Target, a bacterial MPN domain-containing protein: MDTANALIERQIISIGTLNASLVHPREVFEPAIALRAAGIIAAHNHPSGNVEPSQDDLAITKRLAEAGKIMGIGLTDHVILGKNEFLSFKNKGLI

Starting binder, a nanobody numbered sequentially along its chain: QVQLQESGGGLVQAGGSLRLSCAASGRSISEFAIGWFRQAPGKEREFVAAILVRIGVTKYVDSVKGRFTISRDNSKNTVYLEMNSLKPEDTAVYYCGAVRDLARVRLRPSAFDYWGQGTQVTVSS

Computed backbone of the complex, before any changes:
Amino acid sequence: MDTANALIERQIISIGTLNASLVHPREVFEPAIALRAAGIIAAHNHPSGNVEPSQDDLAITKRLAEAGKIMGIGLTDHVILGKNEFLSFKNKGLI
Amino acid sequence: QVQLQESGGGLVQAGGSLRLSCAASGRSISEFAIGWFRQAPGKEREFVAAILVRIGVTKYVDSVKGRFTISRDNSKNTVYLEMNSLKPEDTAVYYCGAVRDLARVRLRPSAFDYWGQGTQVTVSS
Repeated sequence: MDTANALIERQIISIGTLNASLVHPREVFEPAIALRAAGIIAAHNHPSGNVEPSQDDLAITKRLAEAGKIMGIGLTDHVILGKNEFLSFKNKGLI
Repeated sequence: QVQLQESGGGLVQAGGSLRLSCAASGRSISEFAIGWFRQAPGKEREFVAAILVRIGVTKYVDSVKGRFTISRDNSKNTVYLEMNSLKPEDTAVYYCGAVRDLARVRLRPSAFDYWGQGTQVTVSS
């Protein structure tokens, strides 16, 4: 399983694919717009179980953050879900 | 700093359900990752489920996926573990643990700084 979603009241999460070049902001933000969410949280799995951010993870995070600024629906965090750990971009200072 | 108290354990027949509570005091649960761990007799404490409370992101050990649900209620400063379709192998003392350093949260007992005293869950066949 290489995707996971988490929902909180005013934060809607869209899960990117393993291939960040195929993840598009319109798909990620669509539920947030529909539900009038204040922001989004992106989360995804690494098949390896390793939570180290890839270059693709960094690139998609930047794209979602920029799209969120334009739309007024901020990227609150990006979380990588490993086998036995979480990594939070926000708490790591990567966003 | 934060004190954790588990409740809701008990004896239940296989196939039954229980809801565990992890009530926190001293600090808001939103500051933490909260995890449920369990320890069967003669075994090491093992990861069951965790939540990054502020944002609601969850993770489960494979053996409980689809049967257990971790959730939170910020107004009660409490994290829950809803356990359905219980099996005898779920028998253990269940502990909740908390950690504040959220940059990289490893889901093992040594990574958690605060612990409750545990609640016994016994599933009979």

The site centres on the target strand running from E85 to S88, with the loop at G82 to N84 before it and helical K90 to K92 after it. Nearby lie target I41, V51, E52, D77, V79 and L81. The binder's CDR3 makes backbone hydrogen bonds along this stretch, while its CDR2 covers target V79 and F86.

All structures and binding effects here, however plausible, are computed rather than measured. Each round mutates the parent sequence, meaning the best design so far.

## Round 1: G56D and V57A

Q: In CDR2, G56 has no steady target contact and V57 rests against target V79 and F86. How do G56D and V57A affect binding strength?

A: Predicted strength falls sharply, and no reliable complex emerges. Alanine may leave the hydrophobic patch underfilled, or aspartate may strain the loop.

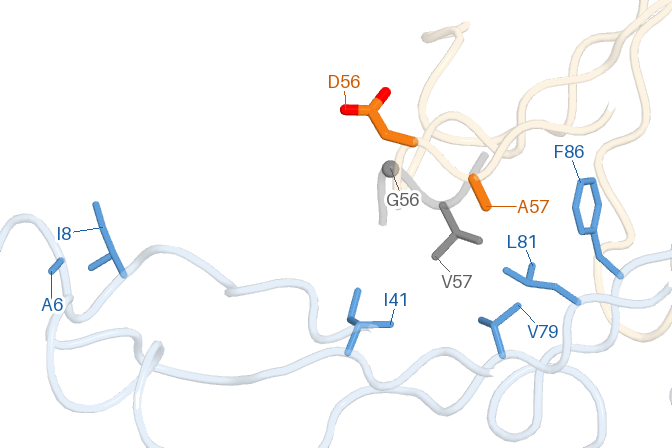
Binder G56D and V57A near target V79 and F86, with old side chains gray, new ones orange and target residues blue. Only one of the repeated predictions is pictured each time, with dashes for its possible hydrogen bonds; a bond that most other predictions lack is treated as absent in the text.

## Round 2: L102Y and L107P

Q: In CDR3, L102 touches target N91, while L107 lies along target N84 to F86, hydrogen-bonding backbone to backbone with N84. Do L102Y and L107P tighten or loosen the modelled complex?

A: They loosen it greatly, leaving the placement uncertain. Proline has no amide hydrogen and may break the backbone pairing, though tyrosine could share the blame.

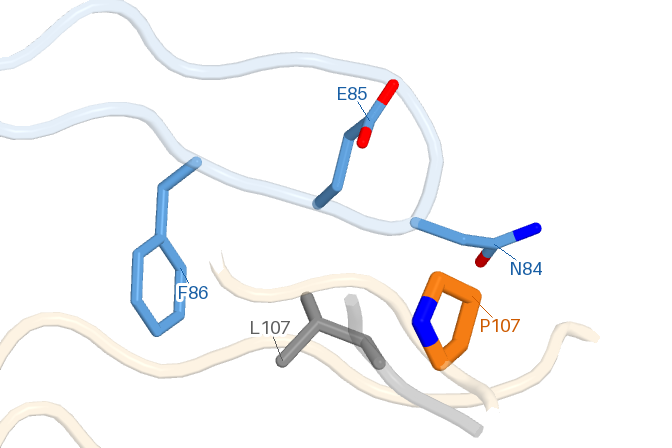
Binder L107P beside target N84, E85 and F86.

## Round 3: A103N

Q: CDR3's A103 forms a backbone hydrogen bond with target S88 and nestles against target N91 and K92. What is the likely effect of A103N?

A: Likely a large loss in binding. The model finds no convincing arrangement, suggesting that asparagine is too big or too polar to sit so close to the helix.

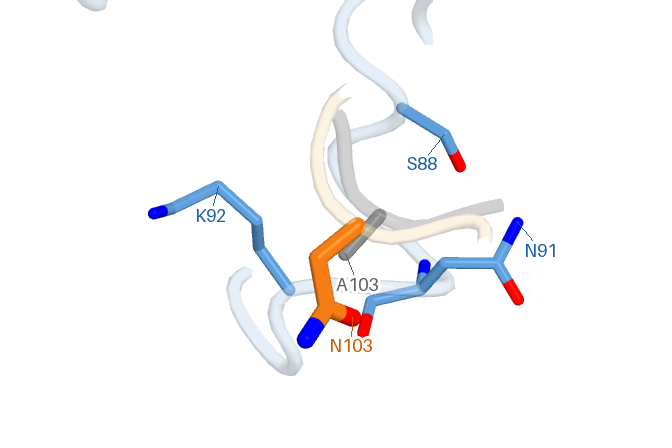
Binder A103N with target S88, N91 and K92.

## Round 4: A103W and V105K

Q: Binder A103 sits by target S88, N91 and K92, and V105 meets target F86 through both backbone and side chain. Do A103W and V105K reduce affinity?

A: Yes, predicted affinity drops steeply, with no dependable docking. Tryptophan may crowd the helix, and lysine brings a charge to a hydrophobic contact. Either could suffice.

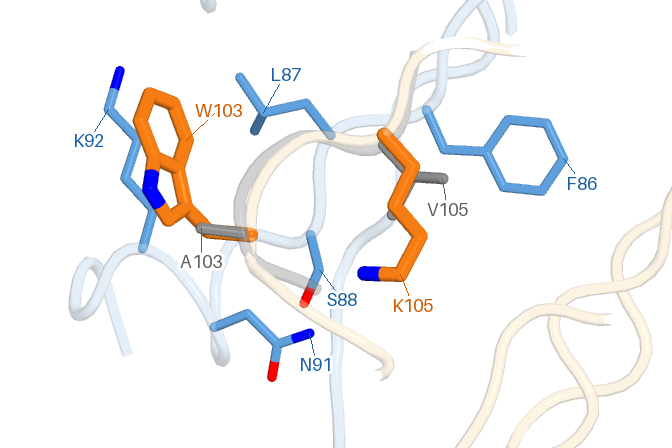
Binder A103W and V105K near target F86, S88 and N91.

## Round 5: G56P and K59Y

Q: Binder G56 lacks a steady contact, while K59, also in CDR2, hydrogen-bonds to the target G82 backbone and touches target K83 and F86. Would a G56P, K59Y variant be preferred over the parent?

A: No, the parent is predicted to bind far better, and the variant cannot be placed with confidence. Proline may distort the loop, or tyrosine may fit poorly.

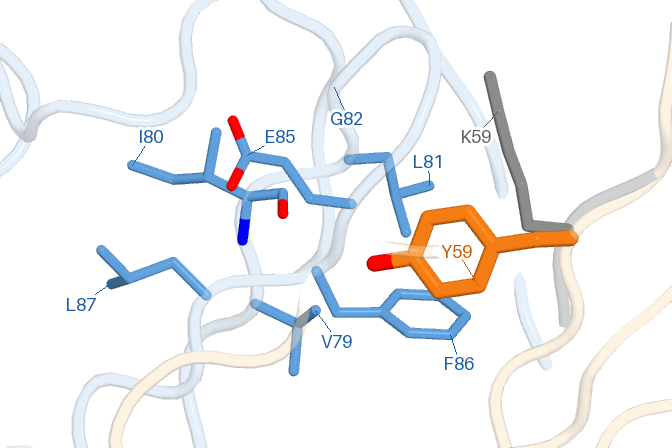
Binder K59Y near target L81, G82 and F86, with the variant laid onto the earlier design's pose.

## Round 6: K59M and L107V

Q: Binder K59 reaches target G82, K83 and F86, and L107 runs along target N84 to F86. Is a K59M, L107V variant an improvement?

A: Yes, a predicted improvement, and both mutations enter the parent sequence. M59 gives up the hydrogen bond but settles against target L81, N84, E85 and F86. V107 keeps the backbone bond to target N84, and binder R106 gains a salt bridge to target E85. Methionine plausibly suits this greasy patch better than lysine, though the credit cannot be divided.

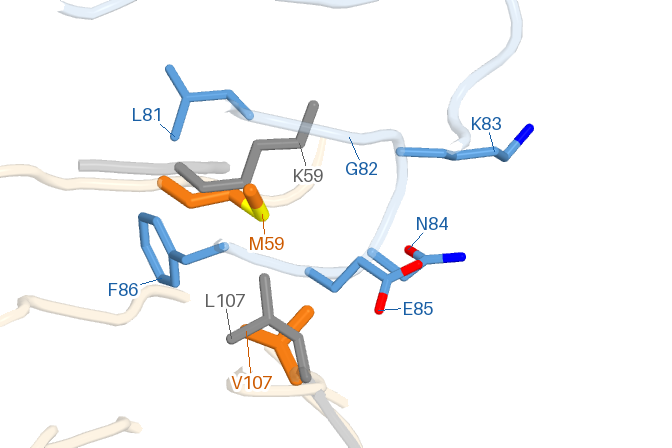
Binder K59M and L107V around target L81, N84, E85 and F86.

## Round 7: A103S and R106K

Q: Binder A103 adjoins target S88, N91 and K92, and R106 pairs its charge with target E85. What do A103S and R106K do to binding strength?

A: Predicted strength decreases. S103 keeps alanine's contacts, while K106 still touches target E85 but loses the salt bridge. That loss may matter, as may a hydroxyl in the snug space at 103.

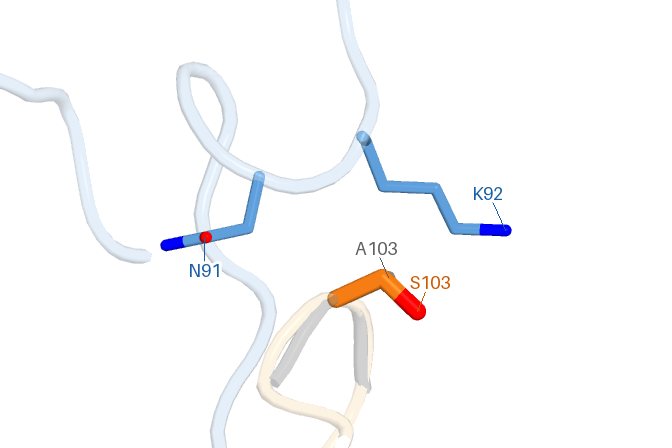
Binder A103S beside target N91 and K92.

## Round 8: T58S

Q: CDR2's T58 only grazes target F86. Does T58S tighten or loosen the modelled complex?

A: Neither to any clear degree, so T58 stays. Serine brushes target L81 and F86, and the missing methyl group probably contributes little.

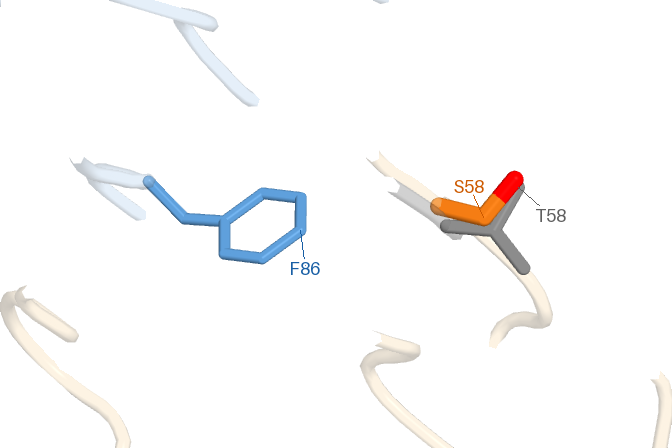
Binder T58S near target F86.

## Round 9: L52I

Q: CDR2's L52 presses against target V79 and F86. What is the likely effect of L52I?

A: Likely a loss in binding. Isoleucine still meets target F86 but no longer V79. It is just as hydrophobic as leucine, so branching closer to the backbone seems the wrong shape here.

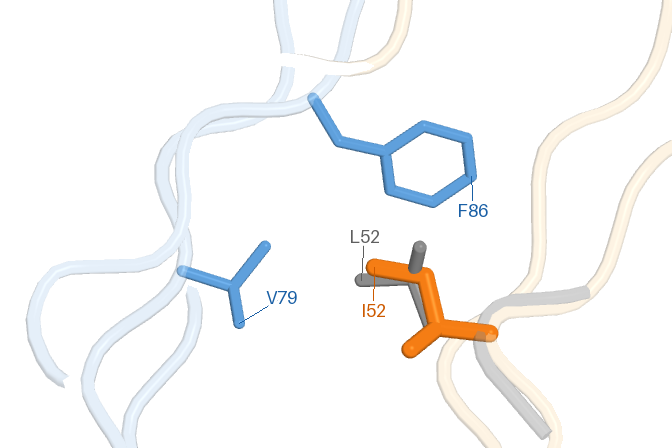
Binder L52I with target V79 and F86.

## Round 10: R54Y and R106T

Q: Binder R54, in CDR2, forms a salt bridge with target D77, as R106 does with target E85. Do R54Y and R106T reduce affinity?

A: No, predicted affinity is about the same, and the parent is retained. Y54 hydrogen-bonds to target D77, S88 and N91, and T106 to target E85, while binder V107 slips off target F86. The new hydrogen bonds may offset the lost charge pairs.

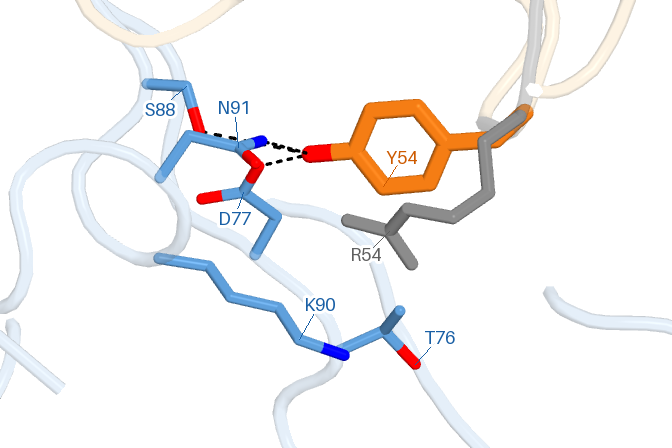
Binder R54Y among target D77, S88 and N91.

## Round 11: V105A

Q: Binder V105 pairs with the backbone of target F86 and leans against that residue. Would V105A be preferred over the parent?

A: No, the parent is predicted to bind far better. A105 keeps both interactions, and binder L102 gains a backbone hydrogen bond to target N91. However, binder L52 loses target V79, and binder V57 loses target F86. Valine's bulk may support the whole hydrophobic cluster.

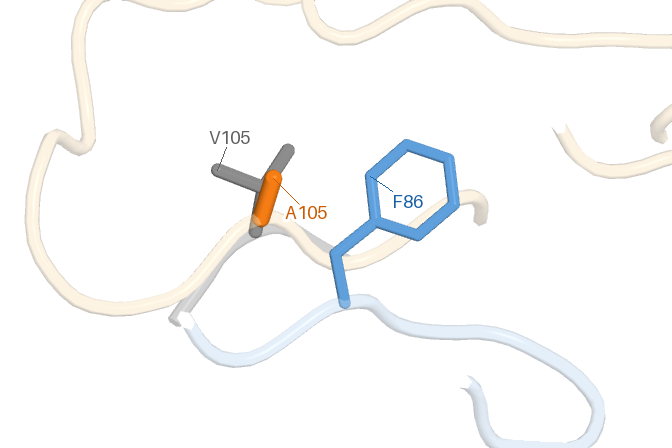
Binder V105A against target F86.

## Round 12: A103W and V105Y

Q: Binder A103 and V105 hold the target backbone at S88 and F86, with A103 also against target N91 and K92. Is an A103W, V105Y variant an improvement?

A: No, it is a large predicted step backward, with no trustworthy binding geometry. Bulky rings probably keep the backbones from closing together.

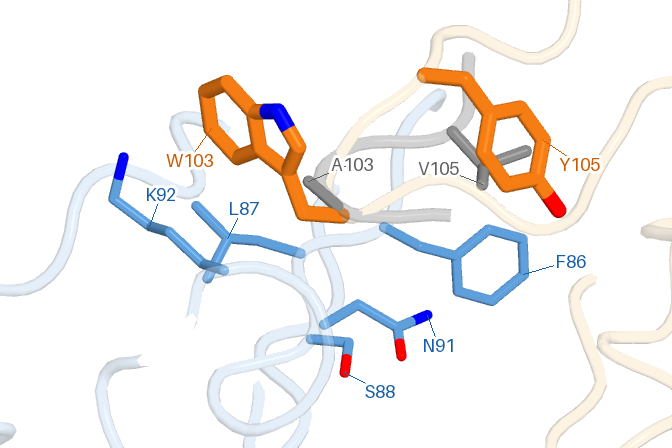
Binder A103W and V105Y near target F86, S88 and K92.

## Round 13: V105S

Q: Binder V105 contacts target F86 with backbone and side chain alike. How does V105S affect binding strength?

A: Predicted strength decreases greatly. The backbone bond survives, but serine loses the packing against target F86, and binder L52 again parts from target V79. As with alanine, the side chain seems too small.

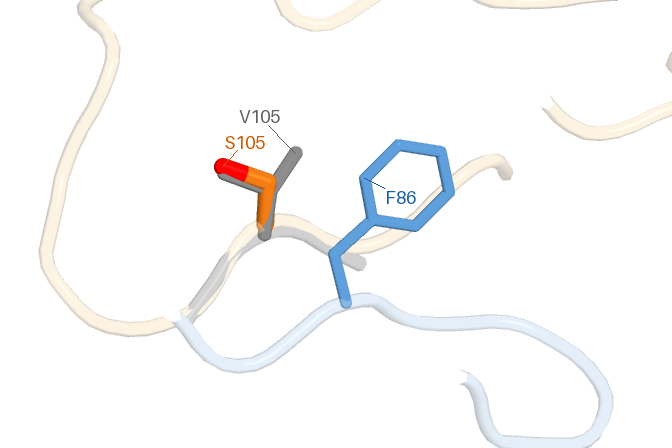
Binder V105S next to target F86.

## Round 14: D101E and L102G

Q: In CDR3, D101 makes no lasting target contact and L102 touches target N91. Do D101E and L102G tighten or loosen the modelled complex?

A: They tighten it, and both are carried forward. E101 and the G102 backbone hydrogen-bond to target N91, and binder R104 now touches target L87. Glutamate's reach and glycine's flexibility may together outweigh the cost of bringing E101 near the like charge of target D77.

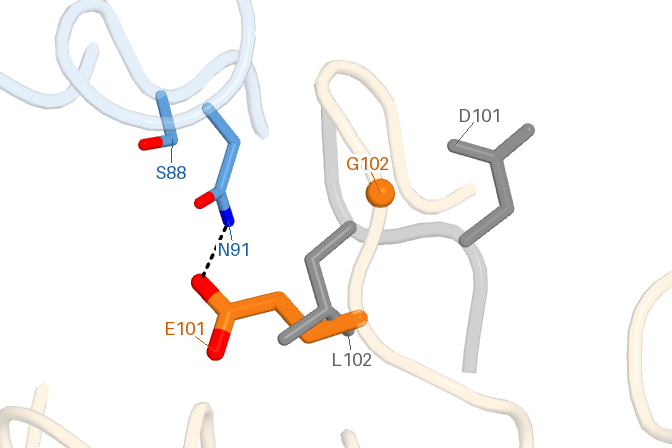
Binder D101E and L102G near target S88 and N91.

## Round 15: R104Y

Q: CDR3's R104 forms salt bridges with target E52 and E85 and touches target L87. What is the likely effect of R104Y?

A: Likely a gain in binding, so Y104 joins the parent sequence. Tyrosine lies against target V51, E52, L87 and K92, hydrogen-bonding to E52 and K92. A ring that covers nonpolar surface while offering a hydroxyl appears to be worth more here than the salt bridges.

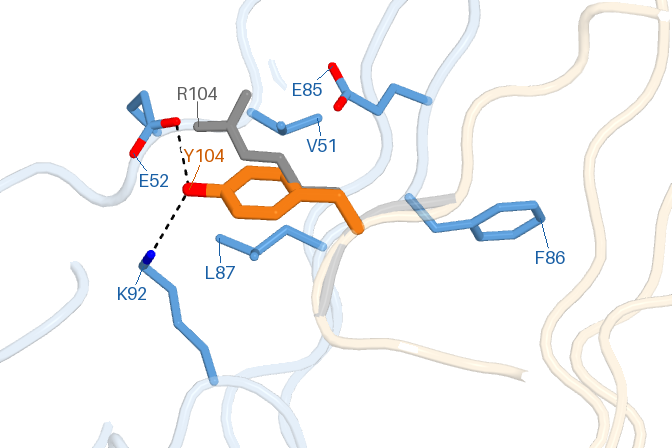
Binder R104Y among target V51, E52, L87 and K92.

## Round 16: R54Y

Q: Binder R54 now has a salt bridge to target D77 and a hydrogen bond to target S88. Does R54Y alone reduce affinity?

A: Yes, the model predicts a reduction. Y54 trades those contacts for a backbone hydrogen bond with target R10. Binder E101 moves away from target D77 and N91, and binder M59 from target N84. Arginine may help E101 tolerate its acidic neighbour, a role absent in round 10, when that mutation came with R106T in an earlier parent.

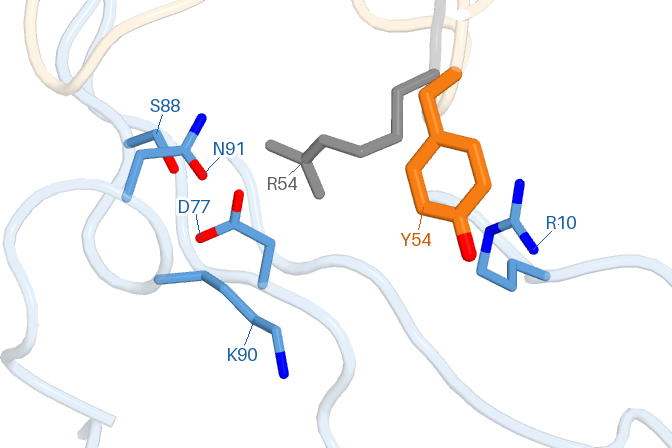
Binder R54Y with target R10, D77 and S88.

## Round 17: V105F

Q: Binder V105 still lies against target F86, backbone bonded to backbone. Would V105F be preferred over the parent?

A: No, the parent is expected to bind far better. F105 keeps both interactions and binder E101 gains packing against target N91, but binder R54 loses its bond to target S88. These shifts hardly explain so large a drop, and the ring may simply be oversized.

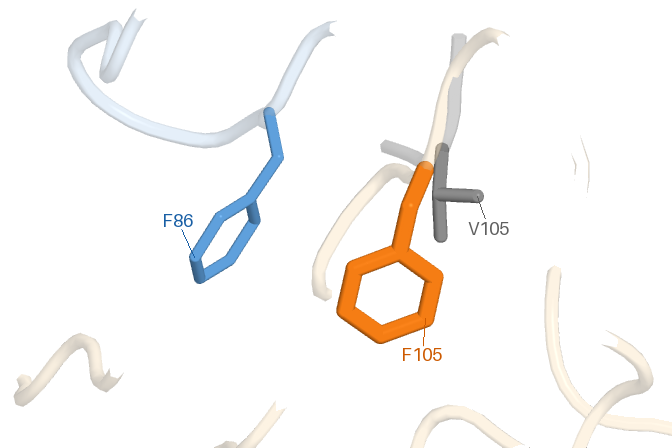
Binder V105F facing target F86.

## Round 18: V105T

Q: With binder V105 both hydrogen-bonded to and resting against target F86, is V105T an improvement?

A: No, it is predicted to be on par, and valine stays. T105 preserves both interactions, while binder R54 exchanges its bond to target S88 for a backbone bond with target R10. Threonine shares valine's size and branching, suggesting that shape matters more here than strict hydrophobicity.

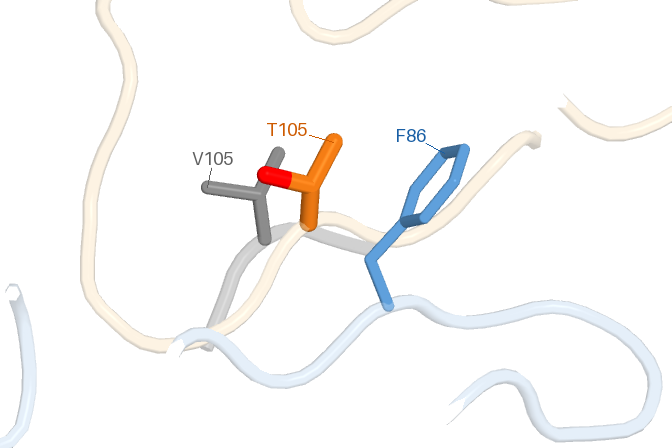
Binder V105T beside target F86.

## Round 19: I55F and G56A

Q: In CDR2, I55 touches target I41 and D77, and G56 has no steady contact. What do I55F and G56A do to binding strength?

A: Predicted strength drops sharply. F55 retains isoleucine's partners and A56 skims target I8, but binder R54 loses target S88, binder V57 loses target V79, and binder E101 draws away from target D77. Either the added bulk or the missing glycine may displace the loop.

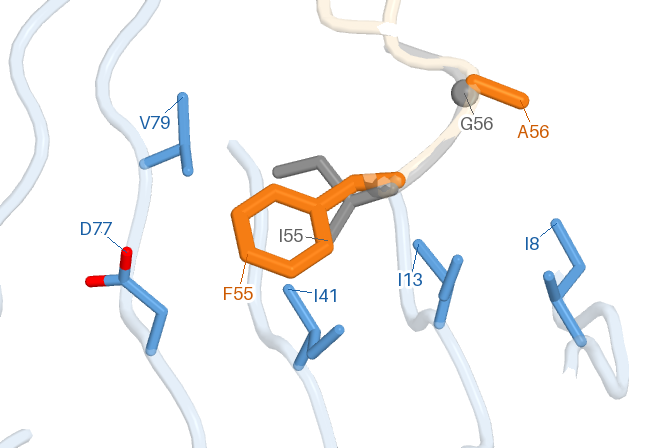
Binder I55F and G56A near target I8, I41 and D77, with the old binder laid onto the new pose.

## The best design

The round 15 design is the best overall, carrying K59M, D101E, L102G, R104Y and L107V. It is predicted to bind far better than the starting nanobody, with a confidently modelled interface.

Final sequence: QVQLQESGGGLVQAGGSLRLSCAASGRSISEFAIGWFRQAPGKEREFVAAILVRIGVTMYVDSVKGRFTISRDNSKNTVYLEMNSLKPEDTAVYYCGAVREGAYVRVRPSAFDYWGQGTQVTVSS

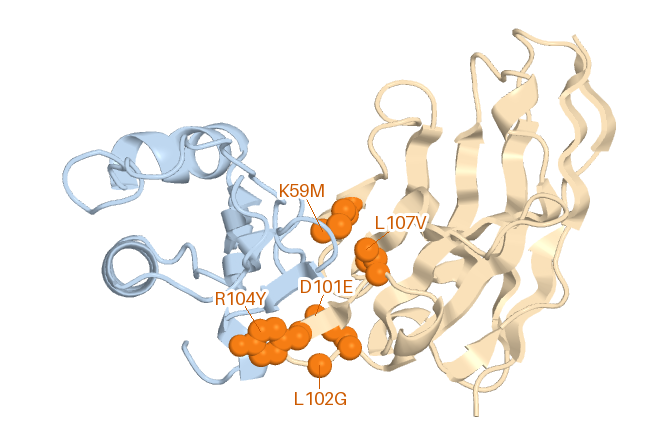
The whole final complex, with the target pale blue, the binder pale orange and side chains that differ from the start as orange spheres.

## What this target wants

The predictions favor a CDR3 whose backbone pairs with target S88, F86 and N84 through binder positions 103, 105 and 107. Alanine suits 103, and 105 needs the compact, branched shape of valine or threonine. Around target V79, L81 and F86, they favor a closely fitted hydrophobic cluster of binder A50, L52, V57 and M59, with V107 alongside and I55 covering target I41.

At the edges, the models favor binder Y104 between target V51, E52, L87 and K92, the E101 and G102 pair at target N91, and R54 at target D77. Binder R106 pairs with target E85, though that salt bridge appears replaceable.

The predictions argue against enlarging 103, making 105 much smaller or larger, and placing isoleucine at 52. Proline at 107 and any replacement of G56 also look risky, although those large predicted losses always come with another mutation.